# Fitting a helical minibinder to a Knr4/Smi1-like domain

The surface this binder covers is made of a short helix, a little strand and several loops, with many aspartates and a few exposed aromatic rings. It belongs to a bacterial Knr4/Smi1-like domain-containing protein. The 75-residue minibinder meets it mainly through its third helix, with help from its first.

Target sequence: MFDDLEALVAQRPRVKVFSGRQVDPGLIQDAEDELGIPLPESYKEWLLNFGNLRVGAYPVLTLAPRDVRDISDSDLIYNFRLDARDGGLPVGYISLHLPDTDESFYFDASNGLINGEYPVVRRDWFDGRYEPFAENFRHFLGKIIRLA

Starting binder: SKEFEAFKDFVPQIIAGFKKYAGKDLDKLIELLVEFRKFYLKVFAKTDDIEDAKIIKRQFIRVFNRIRRQIRKNQ

Folding the sequences together gives this model.
């Protein structure tokens, strides 16, 4: 389903994808259990087939093995827990990509799944407002690779 | 905790200073980066709660690296 991903990544020196990082389905179920909501279909597909992508030093959040989840700052649930403790995130927003480019990206799950997907929103550090960025994870991933 | 709240209040001031000096005053931007790191290290050392420490570190690293990248761009 992400057949173009490797070709797009090859064109972007700052973007890295490593082989052998596919996420076990059990980790996806554990994440959904803790979130209390389902993960979107294109994100689960990406986890199962790739499980990683980094822009510079900053990963798109993924799912780490259970024994290192609490110390893996690239893990979705690690960041979900910190966001819950820190506060200030709108209800239903789940951190997805937290780079040092004056931007933060979130799944907006506030309206539930629409055709198996959540939209992705962007927050600018200086403006502080959230704005639509991508209609789903697949479009989000394509956009951040092309803009890298 | 008091240290956690102090850091949360300081970060917006750093971001405002960055906006003010970026592309305008390299020496002030370097000063800002040095002051930010000094304050972070002091607060982090006094933060006993491991989850608060993770929050502080996550926020510090992102903002610090953004300012450092701007300094490198301007050199």
């Amino acid at each position: 389903m992400f057949d173009d991903l490797e070709a797009l990544v090859a064109q972007r020196p700052r973007v890295k994808v490593f082989s052998g990082r596919q996420v076990d389905p059990g980790l996806i179920q554990d994440a959904e259990d803790e979130l209390g909501i389902p993960l979107p279909e294109s994100y689960k597909e990406w986890l199962l087939n790739f499980g990683n992508l980094r822009v510079g030093a900053y990963p798109v959040l993924t799912l780490a093995p259970r024994d290192v989840r609490d110390i893996s700052d690239s893990d979705l649930i690690y960041n979900f827990r910190l966001d819950a403790r820190d506060g200030g995130l709108p209800v239903g927003y789940i951190s997805l990509h937290l780079p040092d480019t004056d931007e933060s990206f979130y799944f907006d799950a506030s309206n539930g799944l629409i055709n198996g997907e959540y939209p992705v929103v962007r927050r600018d550090w200086f403006d502080g407002r959230y704005e639509p960025f991508a209609e789903n994870f697949r479009h989000f991933l394509g956009k951040i690779i092309r803009l890298a | 905790s008091k240290e956690f709240e102090a850091f949360k209040d300081f970060v917006p001031q750093i971001i405002a200073g960055f906006k003010k000096y970026a592309g305008k005053d390299l020496d002030k931007l370097i000063e800002l980066l040095v002051e930010f790191r000094k304050f972070y290290l002091k607060v982090f050392a006094k933060t006993d709660d491991i989850e608060d420490a993770k929050i502080i570190k996550r926020q510090f690293i992102r903002v610090f690296n953004r300012i450092r990248r701007q300094i490198r761009k301007n050199q």

All structures and effects on binding here are computational predictions, with nothing measured. Each trial mutates the best binder so far, called the reference.

## Trial 1: Glu51 to His, Ile55 to Leu, Gln59 to Tyr

Problem: What do three mutations along helix 3 do?

Solution: Predicted binding is improved. His51 keeps glutamate's packing against target Arg85 and adds packing and a hydrogen bond with target Tyr78. Leu55 retains isoleucine's partners. Where Gln59 had no steady contact, Tyr59 hydrogen-bonds to target Asp86 and rests against target Trp125. The added contacts plausibly help, and all three mutations enter the reference.

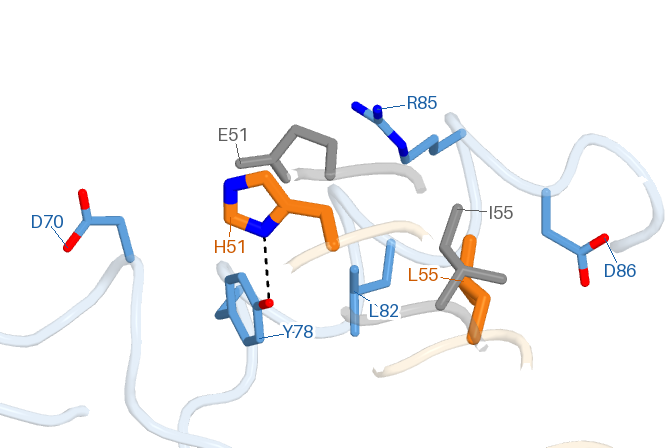
Ile55 to Leu and Glu51 to His near target Tyr78, Leu82 and Arg85, with old side chains gray, new ones orange and target residues blue. Dashes in these pictures mark polar contacts in a single prediction; a bond that most other predictions lack is treated as absent in the text.

## Trial 2: Lys54 to Met

Problem: How does an uncharged chain compare at this helix 3 position?

Solution: It is predicted to diminish binding. Lysine forms a salt bridge with target Asp73, hydrogen-bonds to the target's Ile71 backbone and packs against its Tyr78. Methionine only grazes the surface, suggesting that lysine's charged tip matters. Lys54 stays.

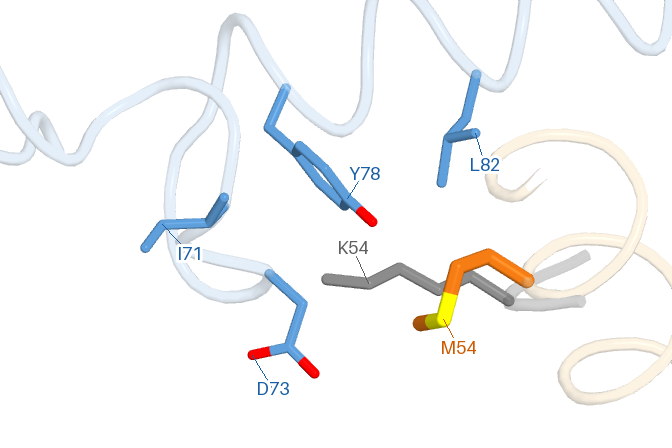
Lys54 to Met beside target Ile71, Asp73 and Tyr78.

## Trial 3: Lys8 to Asn, Asp49 to Gln, Arg62 to Val

Problem: What happens when three charged residues become neutral?

Solution: Predicted binding is sharply reduced, and no reliable pose emerges. In the reference, Lys8 on helix 1 pairs with target Asp86, loop residue Asp49 with target Arg85, and Arg62 on helix 3 hydrogen-bonds to target Ser104. Losing any of these could contribute.

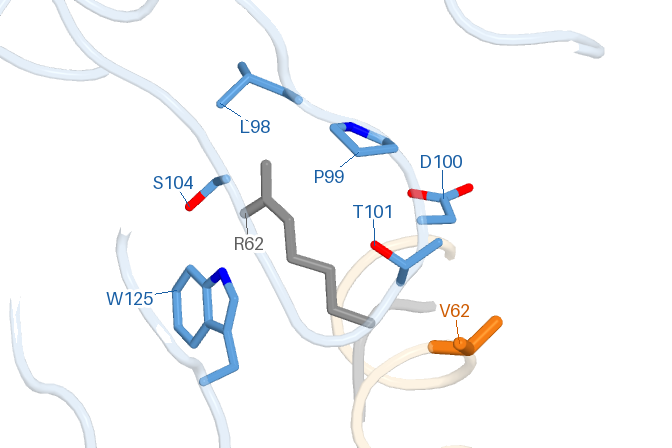
Arg62 to Val near target Thr101, Ser104 and Trp125.

## Trial 4: Ile15 to Tyr, Arg62 to Phe, Arg66 to Lys

Problem: How do two new rings and a lysine fare?

Solution: They are expected to reduce affinity. Tyr15 on helix 1 keeps contact with target Phe126, and Lys66 on helix 3 preserves the salt bridge to target Asp102. Phe62 packs against target Trp125 but cannot hydrogen-bond to target Ser104. That is one possible cause, as is binder Lys19 losing its backbone bond to Phe126.

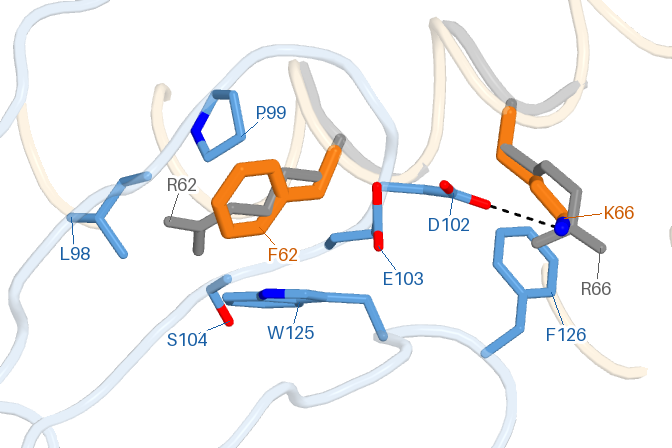
Arg62 to Phe and Arg66 to Lys near target Asp102, Ser104 and Trp125.

## Trial 5: Leu55 to Ile

Problem: What does restoring the original isoleucine do?

Solution: Predicted binding is essentially unchanged. Both hydrophobic isomers nestle against target Leu82, Arg85 and Asp86, so the first trial's gain probably owes more to positions 51 or 59. Leu55 stays.

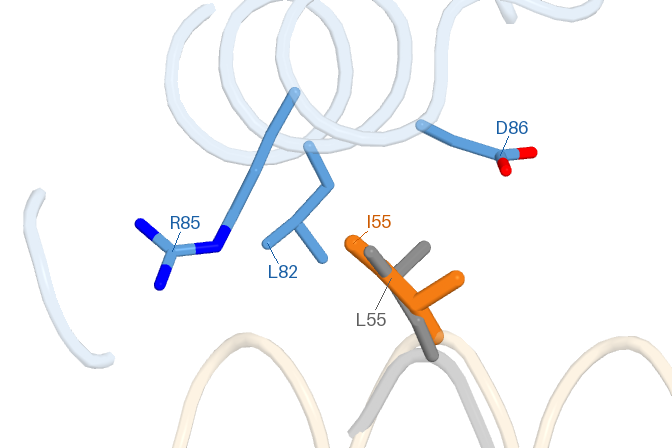
Leu55 to Ile against target Leu82, Arg85 and Asp86.

## Trial 6: Glu31 to Gln, His51 to Leu, Ile61 to Lys

Problem: What follows from one mutation in helix 2 and two in helix 3?

Solution: Predicted binding falls steeply. Position 31 has no steady contact either way, and Lys61 gains a salt bridge to target Asp100, which isoleucine only brushed. However, Leu51 gives up target Tyr78, and binder Lys54 loses its bridge to target Asp73. Those losses may outweigh the new charge pair.

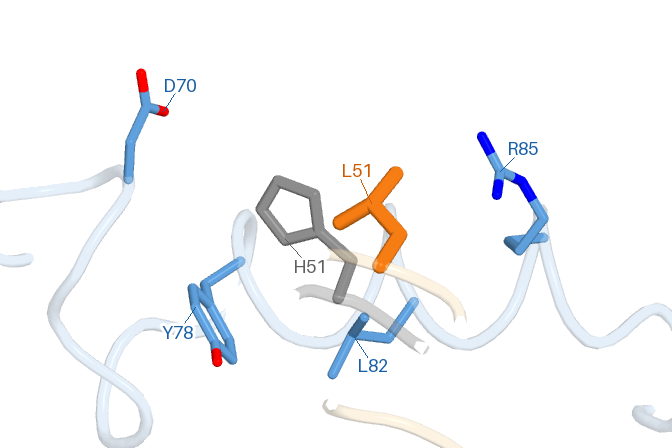
His51 to Leu near target Tyr78 and Arg85.

## Trial 7: Lys19 to Arg, Lys54 to Ser, Ile61 to Phe

Problem: How does resizing three side chains affect the interface?

Solution: The set is predicted to diminish binding greatly. Arg19 on helix 1 keeps the bond to the target's Phe126 backbone, and Phe61 makes as little contact as isoleucine. Ser54 hydrogen-bonds to target Tyr78 while binder His51 stops doing so, and the bridge to target Asp73 disappears. Position 54 is a likely contributor.

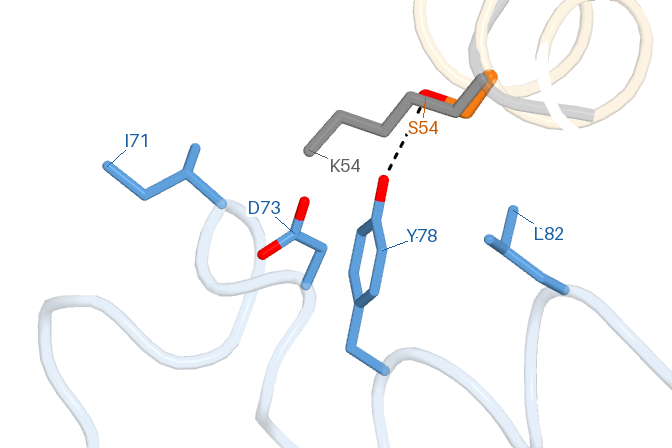
Lys54 to Ser near target Asp73 and Tyr78.

## Trial 8: Phe4 to Asp, Asp52 to Phe, Leu55 to Tyr

Problem: What comes of rearranging charge and bulk around the target's helix?

Solution: Expected affinity drops heavily, with no dependable pose. Asp4 on helix 1 puts an acid where phenylalanine touched target Asp86, Phe52 cannot keep the salt bridge to target Arg85, and Tyr55 may crowd leucine's site. Their effects cannot be separated.

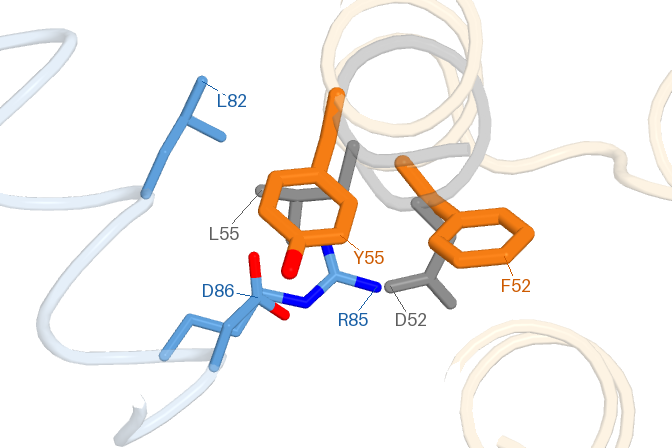
Leu55 to Tyr and Asp52 to Phe near target Leu82, Arg85 and Asp86.

## Trial 9: Leu55 to Met, Arg58 to Glu, Val63 to Ile

Problem: How does helix 3 respond to a charge reversal and two hydrophobic swaps?

Solution: Predicted binding is much reduced, and the placement becomes uncertain. Arg58 forms a salt bridge with target Asp83 and a hydrogen bond with target Asn79, so a glutamate here probably meets repulsion. Met55 and Ile63, the latter replacing a contact with target Phe126, are milder changes but could contribute.

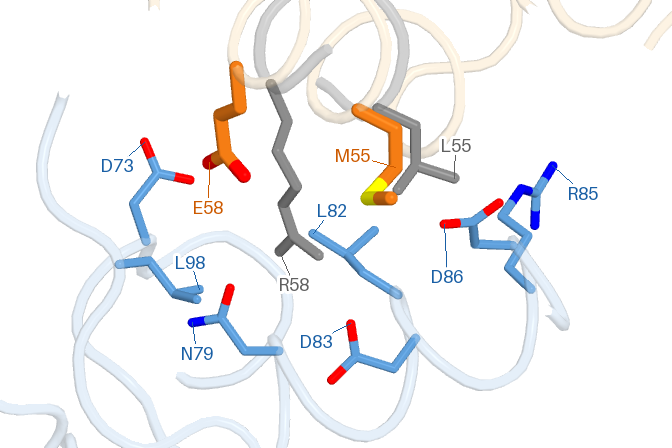
Arg58 to Glu and Leu55 to Met, overlaid on the reference pose near target Asn79, Leu82 and Asp83.

## Trial 10: Arg69 to Tyr

Problem: What does a ring do late in helix 3?

Solution: Predicted binding stays about level. Arginine's salt bridge to target Asp102 goes, and tyrosine finds no steady partner. The bridge may be dispensable because binder Arg66 also pairs with Asp102. The reference keeps Arg69.

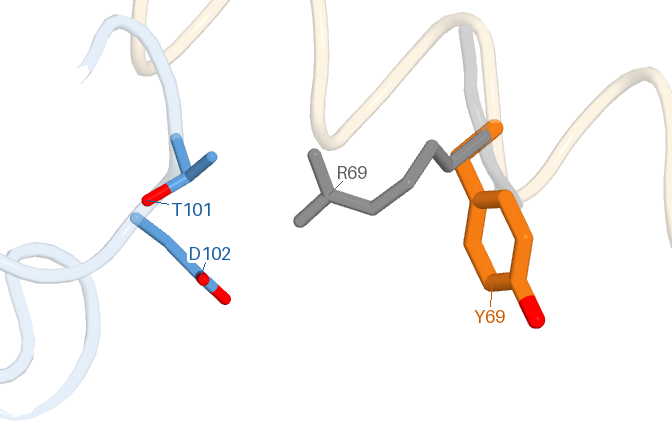
Arg69 to Tyr near target Thr101 and Asp102.

## Trial 11: Ile15 to Thr, Lys54 to Arg, Arg66 to Phe

Problem: How does this combination across helices 1 and 3 compare?

Solution: It is expected to reduce affinity. Thr15 still touches target Phe126, and Arg54 keeps the bridge to target Asp73 while adding a hydrogen bond to target Tyr78. Phe66 loses the bridge to target Asp102, and binder Tyr59 slips off target Trp125. Either loss might be responsible.

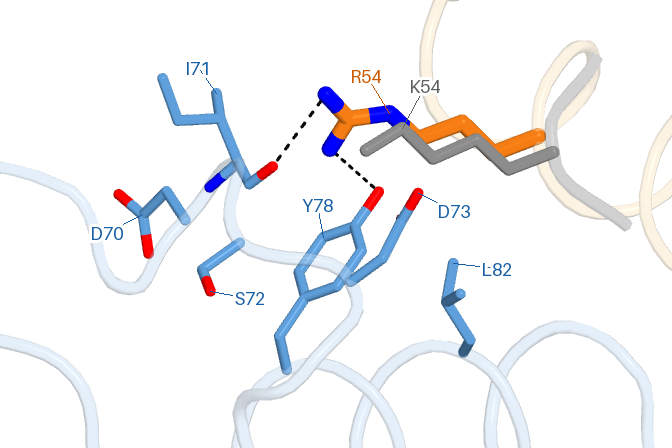
Lys54 to Arg beside target Ile71, Asp73 and Tyr78.

## Trial 12: Arg62 to Lys

Problem: Does the shape of this positive side chain matter?

Solution: Lysine is predicted to boost binding substantially. It keeps arginine's contacts with target Thr101, Ser104 and Trp125, and adds hydrogen bonds to the target backbone at Pro99, Thr101 and Glu103. Its compact ammonium tip appears to fit among these carbonyls better than arginine's broad, flat group. Lys62 joins the reference.

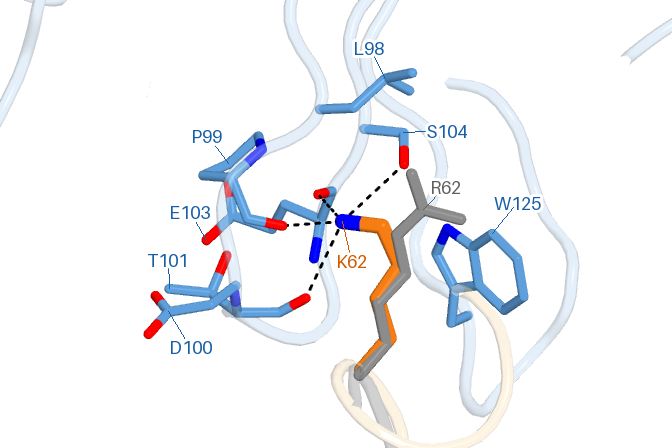
Arg62 to Lys among target Pro99, Thr101, Glu103 and Ser104.

## Trial 13: Lys8 to Arg, Asp52 to Glu, Tyr59 to Trp

Problem: What do three larger residues of similar chemistry do?

Solution: Predicted binding is greatly reduced. Arg8 and Trp59 keep their predecessors' contacts, including bonds to target Asp86. Glu52 loses the salt bridge to target Arg85, and binder Leu55 also parts from that arginine. This loosening may matter, though the contacts do not fully explain so large a drop.

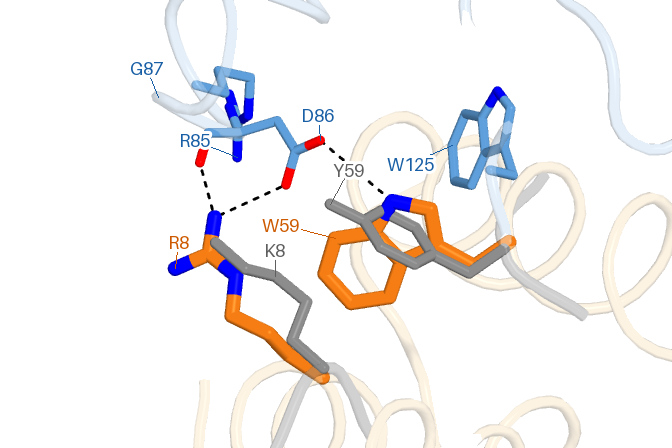
Tyr59 to Trp and Lys8 to Arg near target Asp86 and Trp125.

## Trial 14: Arg58 to Ala

Problem: What happens when this side chain shrinks to a methyl group?

Solution: Expected affinity plunges, leaving no trustworthy pose. Alanine cannot replace arginine's bonds to target Asn79 and Asp83 or its packing against target Trp125. As the only mutation, it points to Arg58 as an anchor.

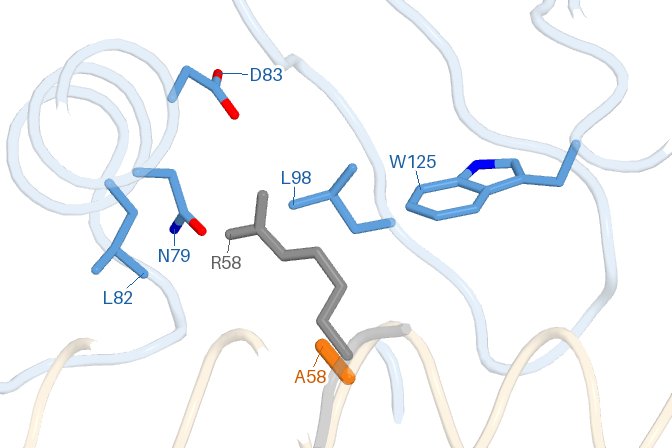
Arg58 to Ala, overlaid on the reference pose near target Asn79, Asp83 and Trp125.

## Trial 15: Ile15 to Ala, Lys54 to Ala, Tyr59 to Phe

Problem: How does the binder fare with three trimmed side chains?

Solution: Predicted binding is far weaker, and the pose is unresolved. The mutations remove bulk beside target Phe126, the charge facing target Asp73 and the hydroxyl that bonds to target Asp86. The losses may add up.

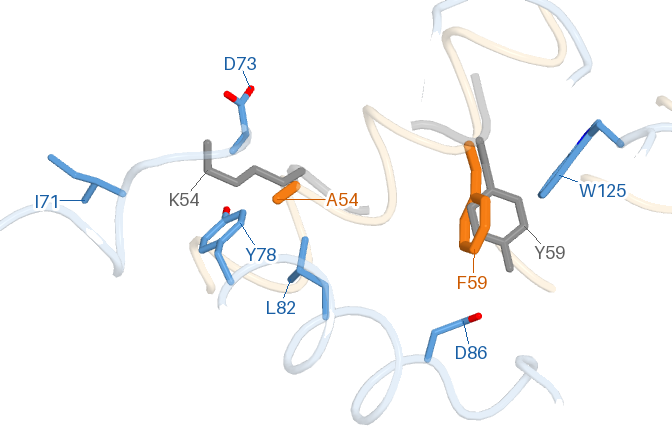
Lys54 to Ala and Tyr59 to Phe near target Asp73, Tyr78 and Asp86.

## Trial 16: Leu55 to Glu

Problem: What does an acid do beside target Arg85?

Solution: It is predicted to diminish binding severely, with no convincing placement. Leucine also touches target Leu82 and Asp86, so glutamate probably buries a charge against a hydrophobic side chain and near another acid.

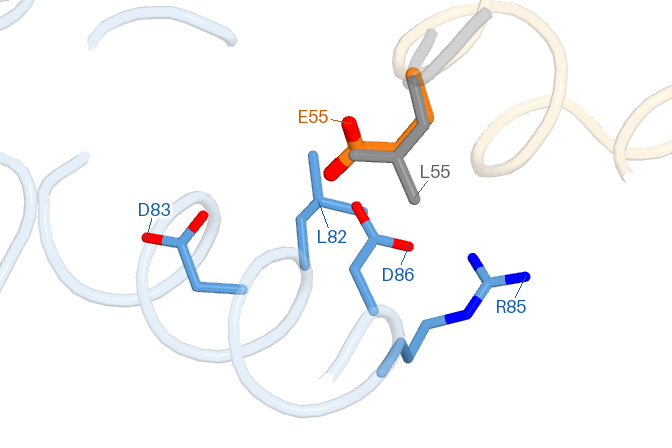
Leu55 to Glu near target Leu82, Arg85 and Asp86.

## Trial 17: Phe18 to Tyr, Lys19 to Leu, Arg58 to Trp

Problem: What follows from two mutations in helix 1 and a ring at position 58?

Solution: Predicted binding is strongly reduced, and no pose is credible. Phe18 and Lys19 both contact target Phe126 in the reference, so their replacements may contribute. Trp58 cannot form a salt bridge with target Asp83, echoing the other replacements of Arg58.

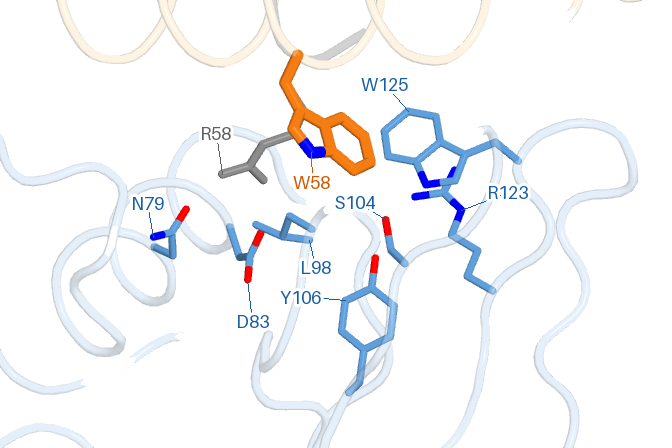
Arg58 to Trp, overlaid on the reference pose near target Asn79, Asp83 and Trp125.

## What this target wants

The best design comes from trial 12 and carries Glu51 to His, Ile55 to Leu, Gln59 to Tyr and Arg62 to Lys. Its interface is confidently modelled, and its predicted binding is far better than the starting binder's.

Final binder: SKEFEAFKDFVPQIIAGFKKYAGKDLDKLIELLVEFRKFYLKVFAKTDDIHDAKLIKRYFIKVFNRIRRQIRKNQ

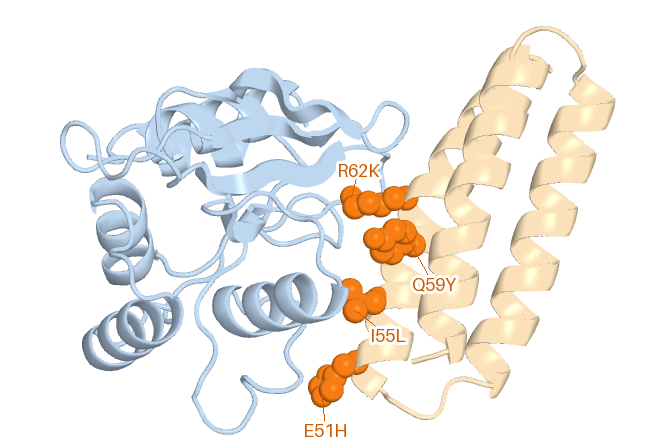
The whole final complex, with the target pale blue, the binder pale orange and side chains that differ from the start as orange spheres.

The predictions favor three positive residues on binder helix 3: Lys54 facing target Asp73, Arg58 facing target Asp83, and Lys62 among the target's loop carbonyls. Position 55 suits leucine or isoleucine against target Leu82, while position 69 tolerates losing its charge.

With less certainty, since these positions changed only in groups, they favor His51 by target Tyr78, Asp52 by target Arg85, Tyr59 between target Asp86 and Trp125, and a positive residue at 66. On helix 1, the best design keeps Lys8 by target Asp86, with Ile15 and Phe18 against target Phe126.

They argue against removing the positive charge at 54, 58 or 62, placing an acid at 55, and assuming that a swap within one chemical class will go unnoticed.